The starting design was a 117-residue nanobody that sat across a helical stretch and the neighbouring strands and loops of its target, a RICIN domain-containing protein from Bifidobacterium adolescentis. All structures and binding outcomes here were computed, not measured.

Target sequence: MSGQTDRDVLDALAKKHRSDLADGTYVVASALDGGKVLDVSNGSHDNGANVQLWTSNGTTAQKWMMSHDKKGYVTLTNTGSGKPMDVRYGEAHEGTSIQQWDSNGTRSQKWIAIQDGSSYKFVSALNSSLVLDVRYGETTNGTNVQLWTSNNSKAQQWTFFPSPAMH

Starting nanobody: EVQLVESGGGLVQPGGSLRLSCAASGGTFSSVVTGWFRQAPGKEREFVAAILSAFNSTAYADSVKGRFTISADNSKNTAYLQMNSLKPEDTAVYYCAKLNINLNTDWGQGTLVTVSS

This is the structural model for those sequences.
Amino acid sequence: MSGQTDRDVLDALAKKHRSDLADGTYVVASALDGGKVLDVSNGSHDNGANVQLWTSNGTTAQKWMMSHDKKGYVTLTNTGSGKPMDVRYGEAHEGTSIQQWDSNGTRSQKWIAIQDGSSYKFVSALNSSLVLDVRYGETTNGTNVQLWTSNNSKAQQWTFFPSPAMH
Amino acid sequence: EVQLVESGGGLVQPGGSLRLSCAASGGTFSSVVTGWFRQAPGKEREFVAAILSAFNSTAYADSVKGRFTISADNSKNTAYLQMNSLKPEDTAVYYCAKLNINLNTDWGQGTLVTVSS
């Protein structure tokens, strides 16, 4: 089937990188601006709510529980809504926006965390060439987060700050 | 359209080494992922190695880990597979693959590697 070659590569990468980033709860900041973090728009609990860049504010809309599956893929679950980060419609192309959606076990909700120095890139489990990216490298509140072809820009690098449920 | 040409296959004794090359030409190169796959007689094509040059990352099938090394020279649009400590079970046609962002795969014609005494 179309994409099996890419899935074979992804499975090998997930296995190789399974220990790059430990399970835990995190605030996820852009390397473009450490004060700007992954955020569920309006703190929504709804399916389809957009994931965006926003000023860090300590809310559960900005806290993500990360866990690995047996193959080494990660899921990022918003602690406010209980919903994982999800590639809209499972569309593996440049510019696809990121939402939250009920857990469904699909590759739309799975990523590979690859360490790059003190930061991480997140490869979509849908396409080995596509990573989590800040659109146009902008850091204004509400800036869209998307899939984009992997490059060397800070728009595709993320710093993880542990944020345990208690002190 | 991209053209992929593998070379470097041949007959080698167990324990020997070969270096495969995959030269890419023509077309528009949008792929950041290059891989090697192989197909032995009567078996399905299987993953061998991949290099993601934008990540400077490589991955290998368990059966070749530690013996094979994938690399790339982007200035020559060429990928390599260094195969050391070859075993009879490595006998196969080896295919270079360029994984496109649209999930179509560009394949070379293959190069035969035979490991036999």

Residues are numbered sequentially along each chain, not by an antibody scheme. The target's helical stretch, from Thr5 to His17, lay against binder framework residues Phe37, Phe47 and Trp107 and parts of CDR2 and CDR3, with a salt bridge from binder Asp62 to target Lys15. In CDR2, Phe55 rested on target Ile114, Lys121, Val123, Val131 and Ser150, while Ile101 and Leu103 in CDR3 met the target loop around Asn127. Each variant was made from the baseline, meaning the best design up to that point.

Ala54Gly/Leu99Ile improved predicted binding. In CDR2, Ala54 had leaned on target Ser150, whereas Gly54 made a backbone hydrogen bond to target Lys121, perhaps helped by glycine's flexibility. In CDR3, Ile99 kept target Thr5 and Asp6 but lost Val9. Binder Thr105 also gained a hydrogen bond to target Thr5, and binder Lys65 no longer sat near the like charge of target Lys15. Neither edit could be credited alone, and both entered the baseline.

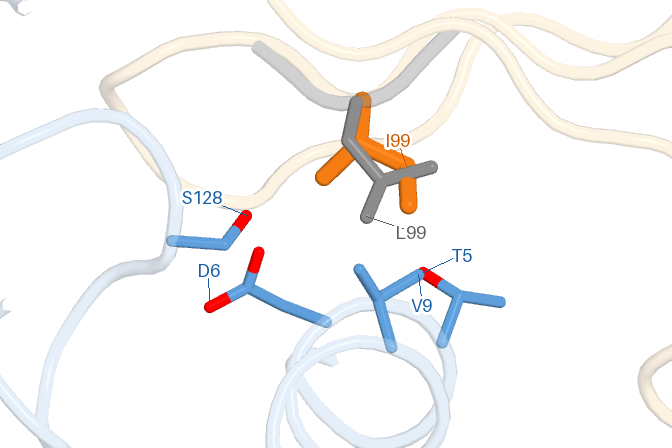
Leu99Ile beside target Thr5, Asp6, Val9 and Ser128, with the old side chain in gray, the new one in orange and target residues in blue. Only one of the repeated predictions is pictured each time, with dashes for its possible hydrogen bonds; only those that persist from model to model count as bonds in the text.

Leu52Tyr/Gly54Leu reduced predicted binding. Tyr52 kept leucine's contacts with target Leu13 and Ser128 and added a hydrogen bond to the Ser128 backbone. Leu54, however, lost the bond to target Lys121 and only grazed the Ser150 to Asn152 loop. Binder Phe55 came away from target Val123 and Ser150, and binder Thr105 lost its hydrogen bond. Two larger side chains together may have unseated CDR2.

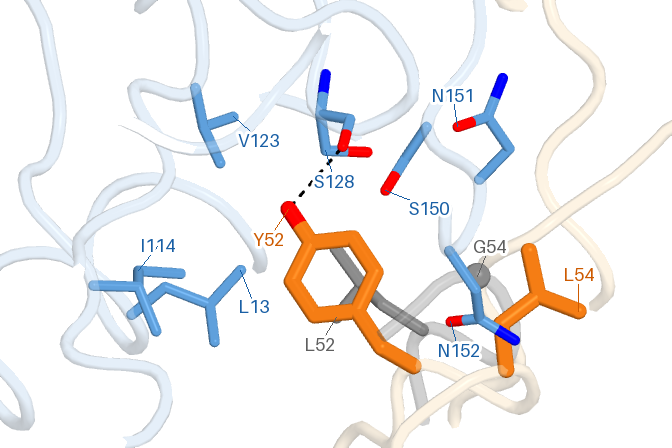
Leu52Tyr/Gly54Leu among target Leu13, Val123, Ser128 and Ser150 to Asn152.

With Val33Pro/Leu103Tyr, predicted binding was greatly reduced. Val33 in CDR1 had touched target Val9 and Ser128, but proline held no lasting contact. Tyr103 left leucine's place against target Asp6 and Asn127 for Ala92 and Leu126, hydrogen bonding to Ser2 and the Leu126 backbone. Binder Val32 also lost target Ser129, and binder Thr105 its hydrogen bond. The new contacts apparently could not replace the old ones, though either edit might have done the damage.

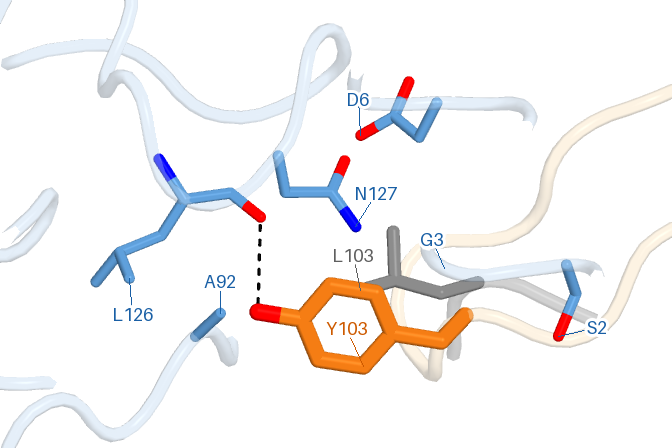
Leu103Tyr with target Ser2, Asp6, Ala92, Leu126 and Asn127.

Val32Phe/Thr58Gln left predicted binding essentially unchanged, and the baseline stayed. In CDR1, position 32 exchanged target Ser129 for Thr149. In CDR2, Gln58 kept the backbone hydrogen bond to target Lys16 but lacked the one made by threonine's side chain. Either these changes mattered little or they offset each other.

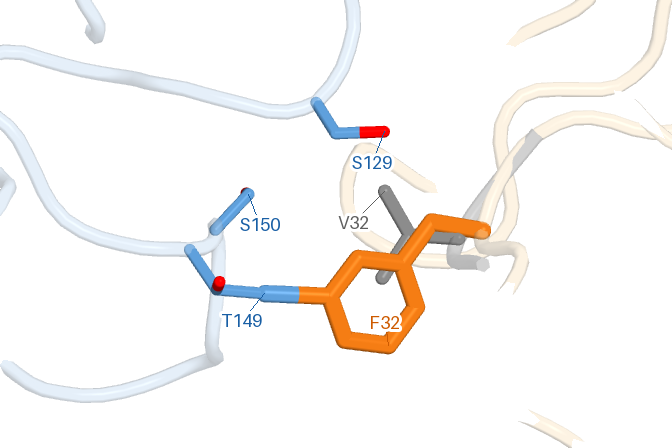
Val32Phe near target Ser129, Thr149 and Ser150.

Val32Asp made no appreciable difference to predicted binding and was not kept. Aspartate gave up valine's contact with target Ser129 without finding a stable partner, and binder Ser57 lost its hydrogen bond to target His17. This suggested that position 32 contributed little to the interface.

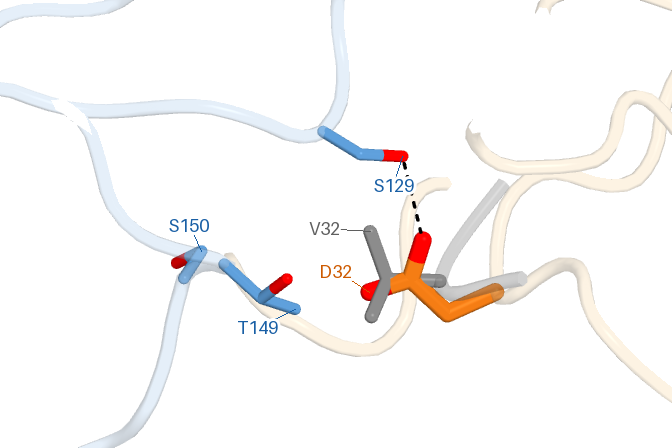
Val32Asp near target Ser129, Thr149 and Ser150.

Ala50Tyr sharply reduced predicted binding. The methyl group of Ala50, in CDR2, had sat against Val9 on the target helix. With tyrosine, the complex could not be modelled reliably, so there were no new contacts to interpret. A plausible reason is that the ring did not fit where the helix lay close to the binder.

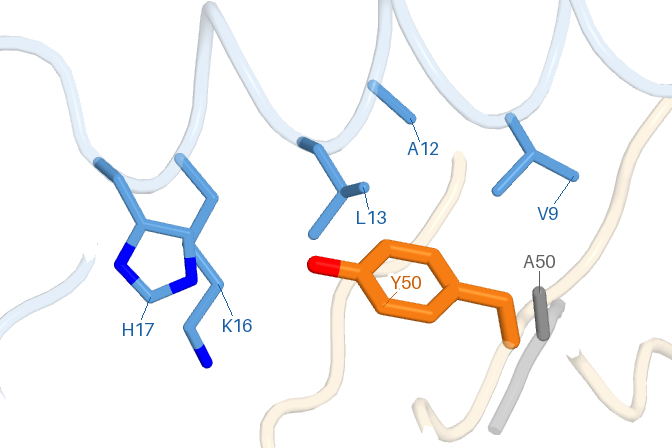
Ala50Tyr with target Val9, Ala12, Leu13, Lys16 and His17.

For Gly54Met/Ile101Leu, predicted binding was about the same, and neither edit was retained. Met54 traded glycine's hydrogen bond to target Lys121 for contact with Ser150. Leu101 did what isoleucine had done, lying against target Glu94 and Leu130 and bonding through its backbone to Asn127, as might be expected of a similarly sized aliphatic residue.

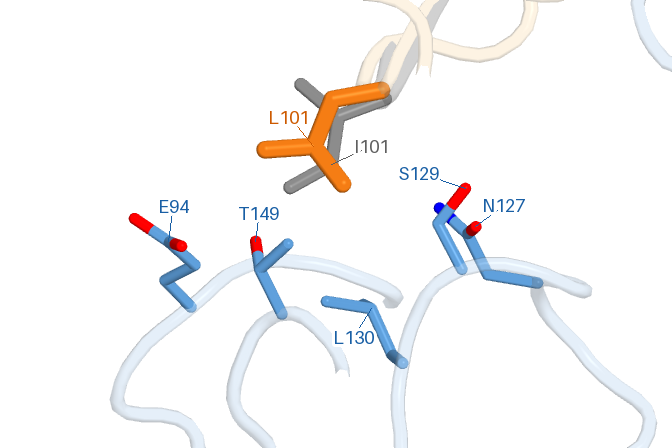
Ile101Leu beside target Glu94, Asn127, Ser129, Leu130 and Thr149.

Leu103Ala greatly reduced predicted binding. Leucine had nestled against target Asp6 and Asn127, whereas alanine only brushed them, along with Ser2 and Gly3. Binder Val33 also lost target Val9, and binder Thr105 its hydrogen bond to target Thr5. This single edit suggested that leucine's bulk, spanning the target's helix and loop, helped seat the surrounding interface.

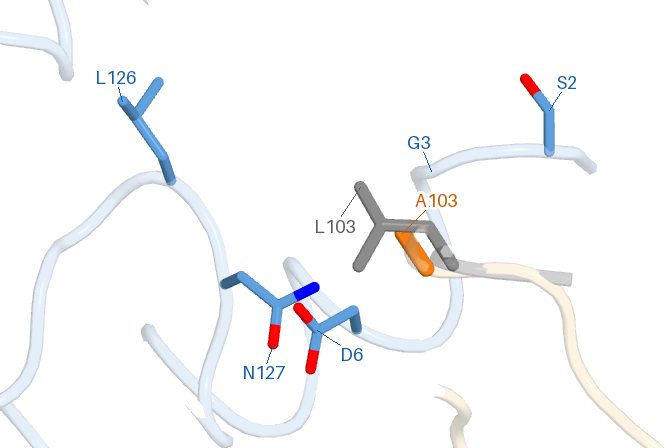
Leu103Ala with target Ser2, Gly3, Asp6, Leu126 and Asn127.

Leu103Ile/Thr105Glu brought a large reduction in predicted binding. Ile103 kept no consistent contact with the target, and binder Ile101 lost its backbone bond to target Asn127. Glu105 touched target Ser2 and Thr5 but lacked threonine's hydrogen bond. Isoleucine's branching near the backbone may have fitted poorly, or glutamate may have been unwelcome near the acidic start of the target helix; the pair did not separate these possibilities.

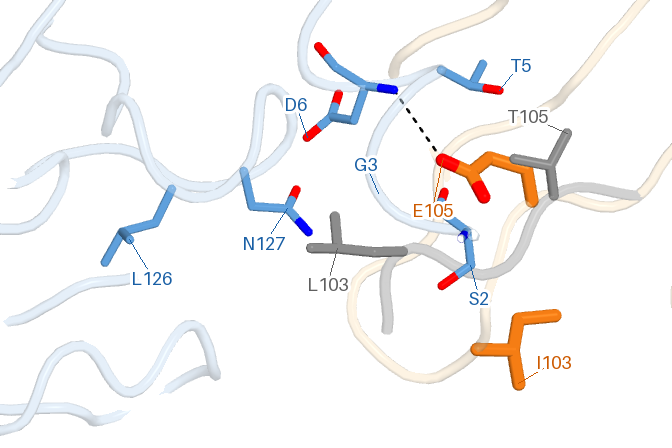
Leu103Ile/Thr105Glu with target Ser2, Thr5, Asp6 and Asn127.

After Leu52Met, predicted binding was effectively unchanged, so leucine stayed. Methionine, also hydrophobic and of similar size, covered the same target residues, Leu13 and Ser128. Binder Gly54 lost its bond to target Lys121 and binder Phe55 its contact with target Val123, at little apparent cost.

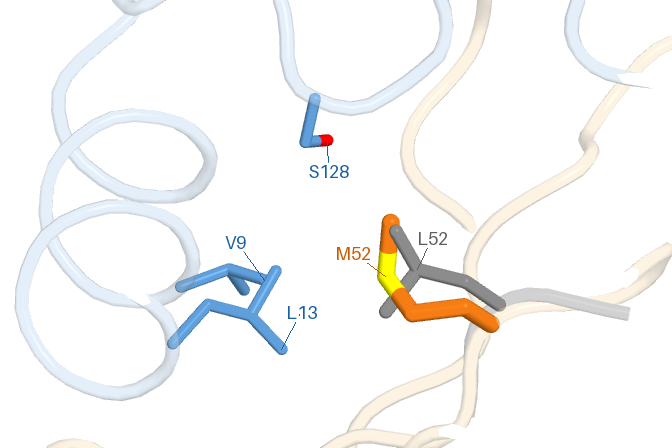
Leu52Met beside target Val9, Leu13 and Ser128.

Ser57Asp improved predicted binding and joined the baseline. Serine at this CDR2 position had hydrogen bonded to His17 at the end of the target helix. Aspartate preserved that bond and added a salt bridge to target Lys16. The gain most likely came from placing a negative charge beside this basic patch.

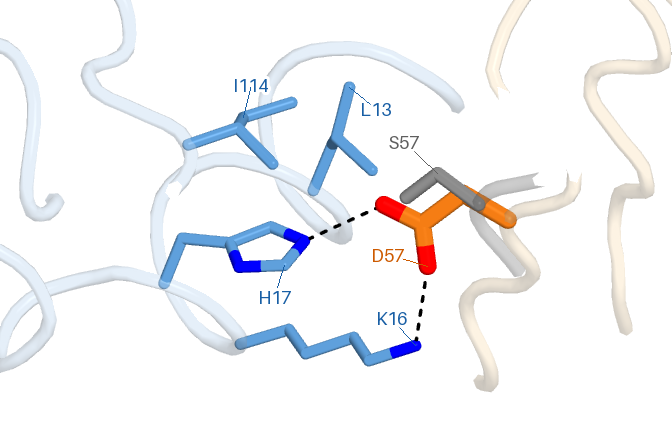
Ser57Asp with target Leu13, Lys16, His17 and Ile114.

With Val33Met/Ile99Tyr, predicted binding was reduced. Met33 only skimmed target Val9, where valine had made firm contact. Tyr99 stayed on target Thr5 and Asp6 and added a hydrogen bond to Asp6, but the rest of CDR3 changed partners: Ile101 left target Glu94 for Ser129 and Thr149, Leu103 lost target Asn127, and Thr105 lost its bond to target Thr5. The added bulk of one or both edits probably disturbed the loop's fit.

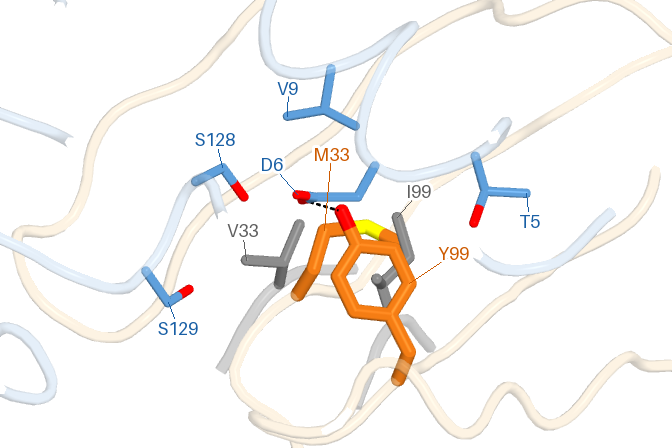
Val33Met/Ile99Tyr among target Thr5, Asp6, Val9, Ser128 and Ser129.

Gly54Phe left predicted binding much as it was and was not adopted. In this baseline, glycine's backbone bonded to target Ser150, and phenylalanine replaced that bond with packing against target Thr149 and Ser150. Position 54 evidently had room for a large side chain, so size there was unlikely to explain the Leu52Tyr/Gly54Leu result by itself.

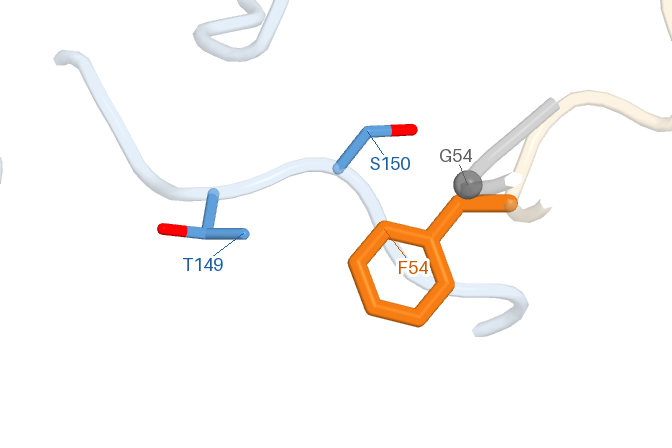
Gly54Phe beside target Thr149 and Ser150.

Leu52Phe/Phe55Leu improved predicted binding, and both edits were carried forward. Phe52 lay on target Val9 and Leu13, as leucine had in the baseline. The smaller Leu55 kept target Val123 and Ser150, gave up Val131, and met Lys121 with a backbone hydrogen bond in place of packing. Binder Gly54 switched its backbone bond from target Ser150 to the backbone of Asn152. Target Val9 gained binder Ile99 and lost binder Val33, while binder Phe47 left target Asp8. Moving the ring from 55 to 52 may have let CDR2 settle better, but neither edit was tested alone.

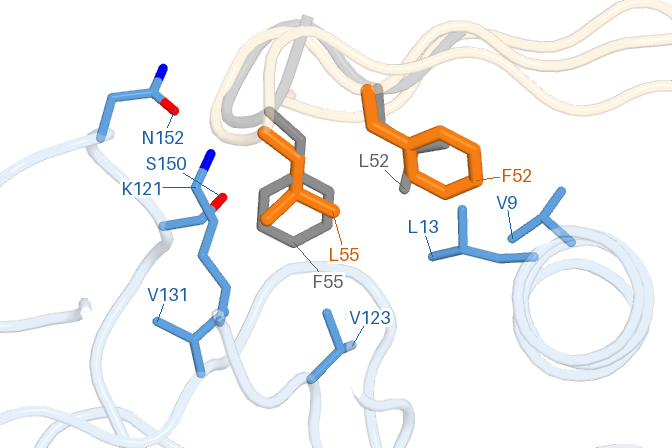
Leu52Phe/Phe55Leu with target Val9, Leu13, Lys121, Val123, Val131, Ser150 and Asn152.

Val32Asp/Asp57Ile strongly reduced predicted binding. Asp32 lost valine's contacts with target Ser129 and Thr149. Ile57 forfeited both the salt bridge to target Lys16 and the hydrogen bond to His17, and hardly reached Leu13. The backbone bonds from binder Gly54 and Leu55 to target Asn152 and Lys121 went as well. Since Val32Asp alone had been neutral on an earlier baseline, removing Asp57 was the likelier cause.

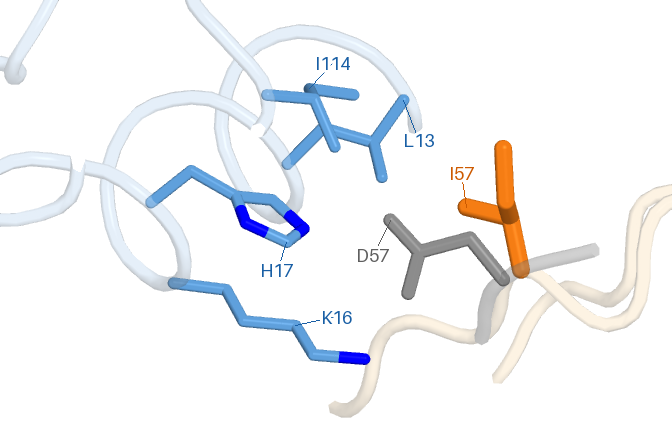
Asp57Ile with target Leu13, Lys16, His17 and Ile114.

The best design overall was the one produced by Leu52Phe/Phe55Leu, which carried Leu52Phe/Ala54Gly/Phe55Leu/Ser57Asp/Leu99Ile relative to the start. Its predicted binding was greatly improved over the starting nanobody's, and its interface was modelled with confidence.

Final nanobody: EVQLVESGGGLVQPGGSLRLSCAASGGTFSSVVTGWFRQAPGKEREFVAAIFSGLNDTAYADSVKGRFTISADNSKNTAYLQMNSLKPEDTAVYYCAKININLNTDWGQGTLVTVSS

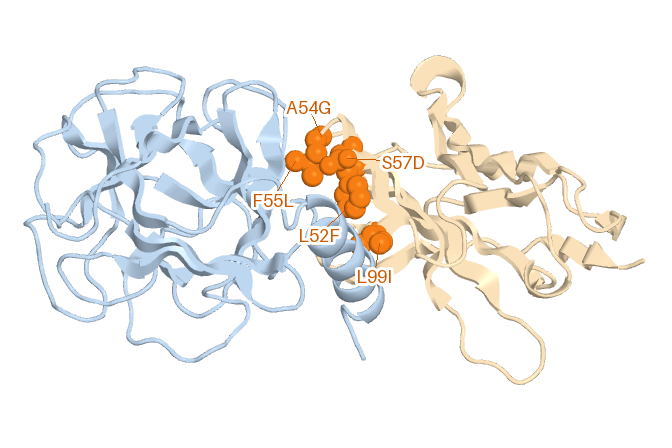
The whole final complex, with the target in pale blue, the binder in pale orange and the side chains that differ from the start as orange spheres.

Against this target, the predictions favored a binder that covered the helix face of Thr5, Val9, Ala12 and Leu13 with mostly hydrophobic side chains, including a small alanine at 50, and met target Lys16 and His17 with aspartate at 57. In CDR2 they preferred phenylalanine at 52 paired with leucine at 55. Glycine at 54 supplied backbone hydrogen bonds, although that position, like 32, tolerated quite different residues. In CDR3 they favored leucine at 103 against target Asp6 and Asn127, alongside aliphatic residues at 99 and 101 and a threonine at 105 that hydrogen bonded to target Thr5.

The clearest things to avoid were a bulky ring at binder position 50 and a short side chain at 103, and probably a hydrophobic replacement for Asp57. Leu52Tyr/Gly54Leu, Val33Pro/Leu103Tyr, Val33Met/Ile99Tyr and Leu103Ile/Thr105Glu were disfavored as pairs. The tyrosines in those pairs each made a new hydrogen bond while established contacts were lost, suggesting that the predictions favored preserving the surrounding fit over adding an isolated bond.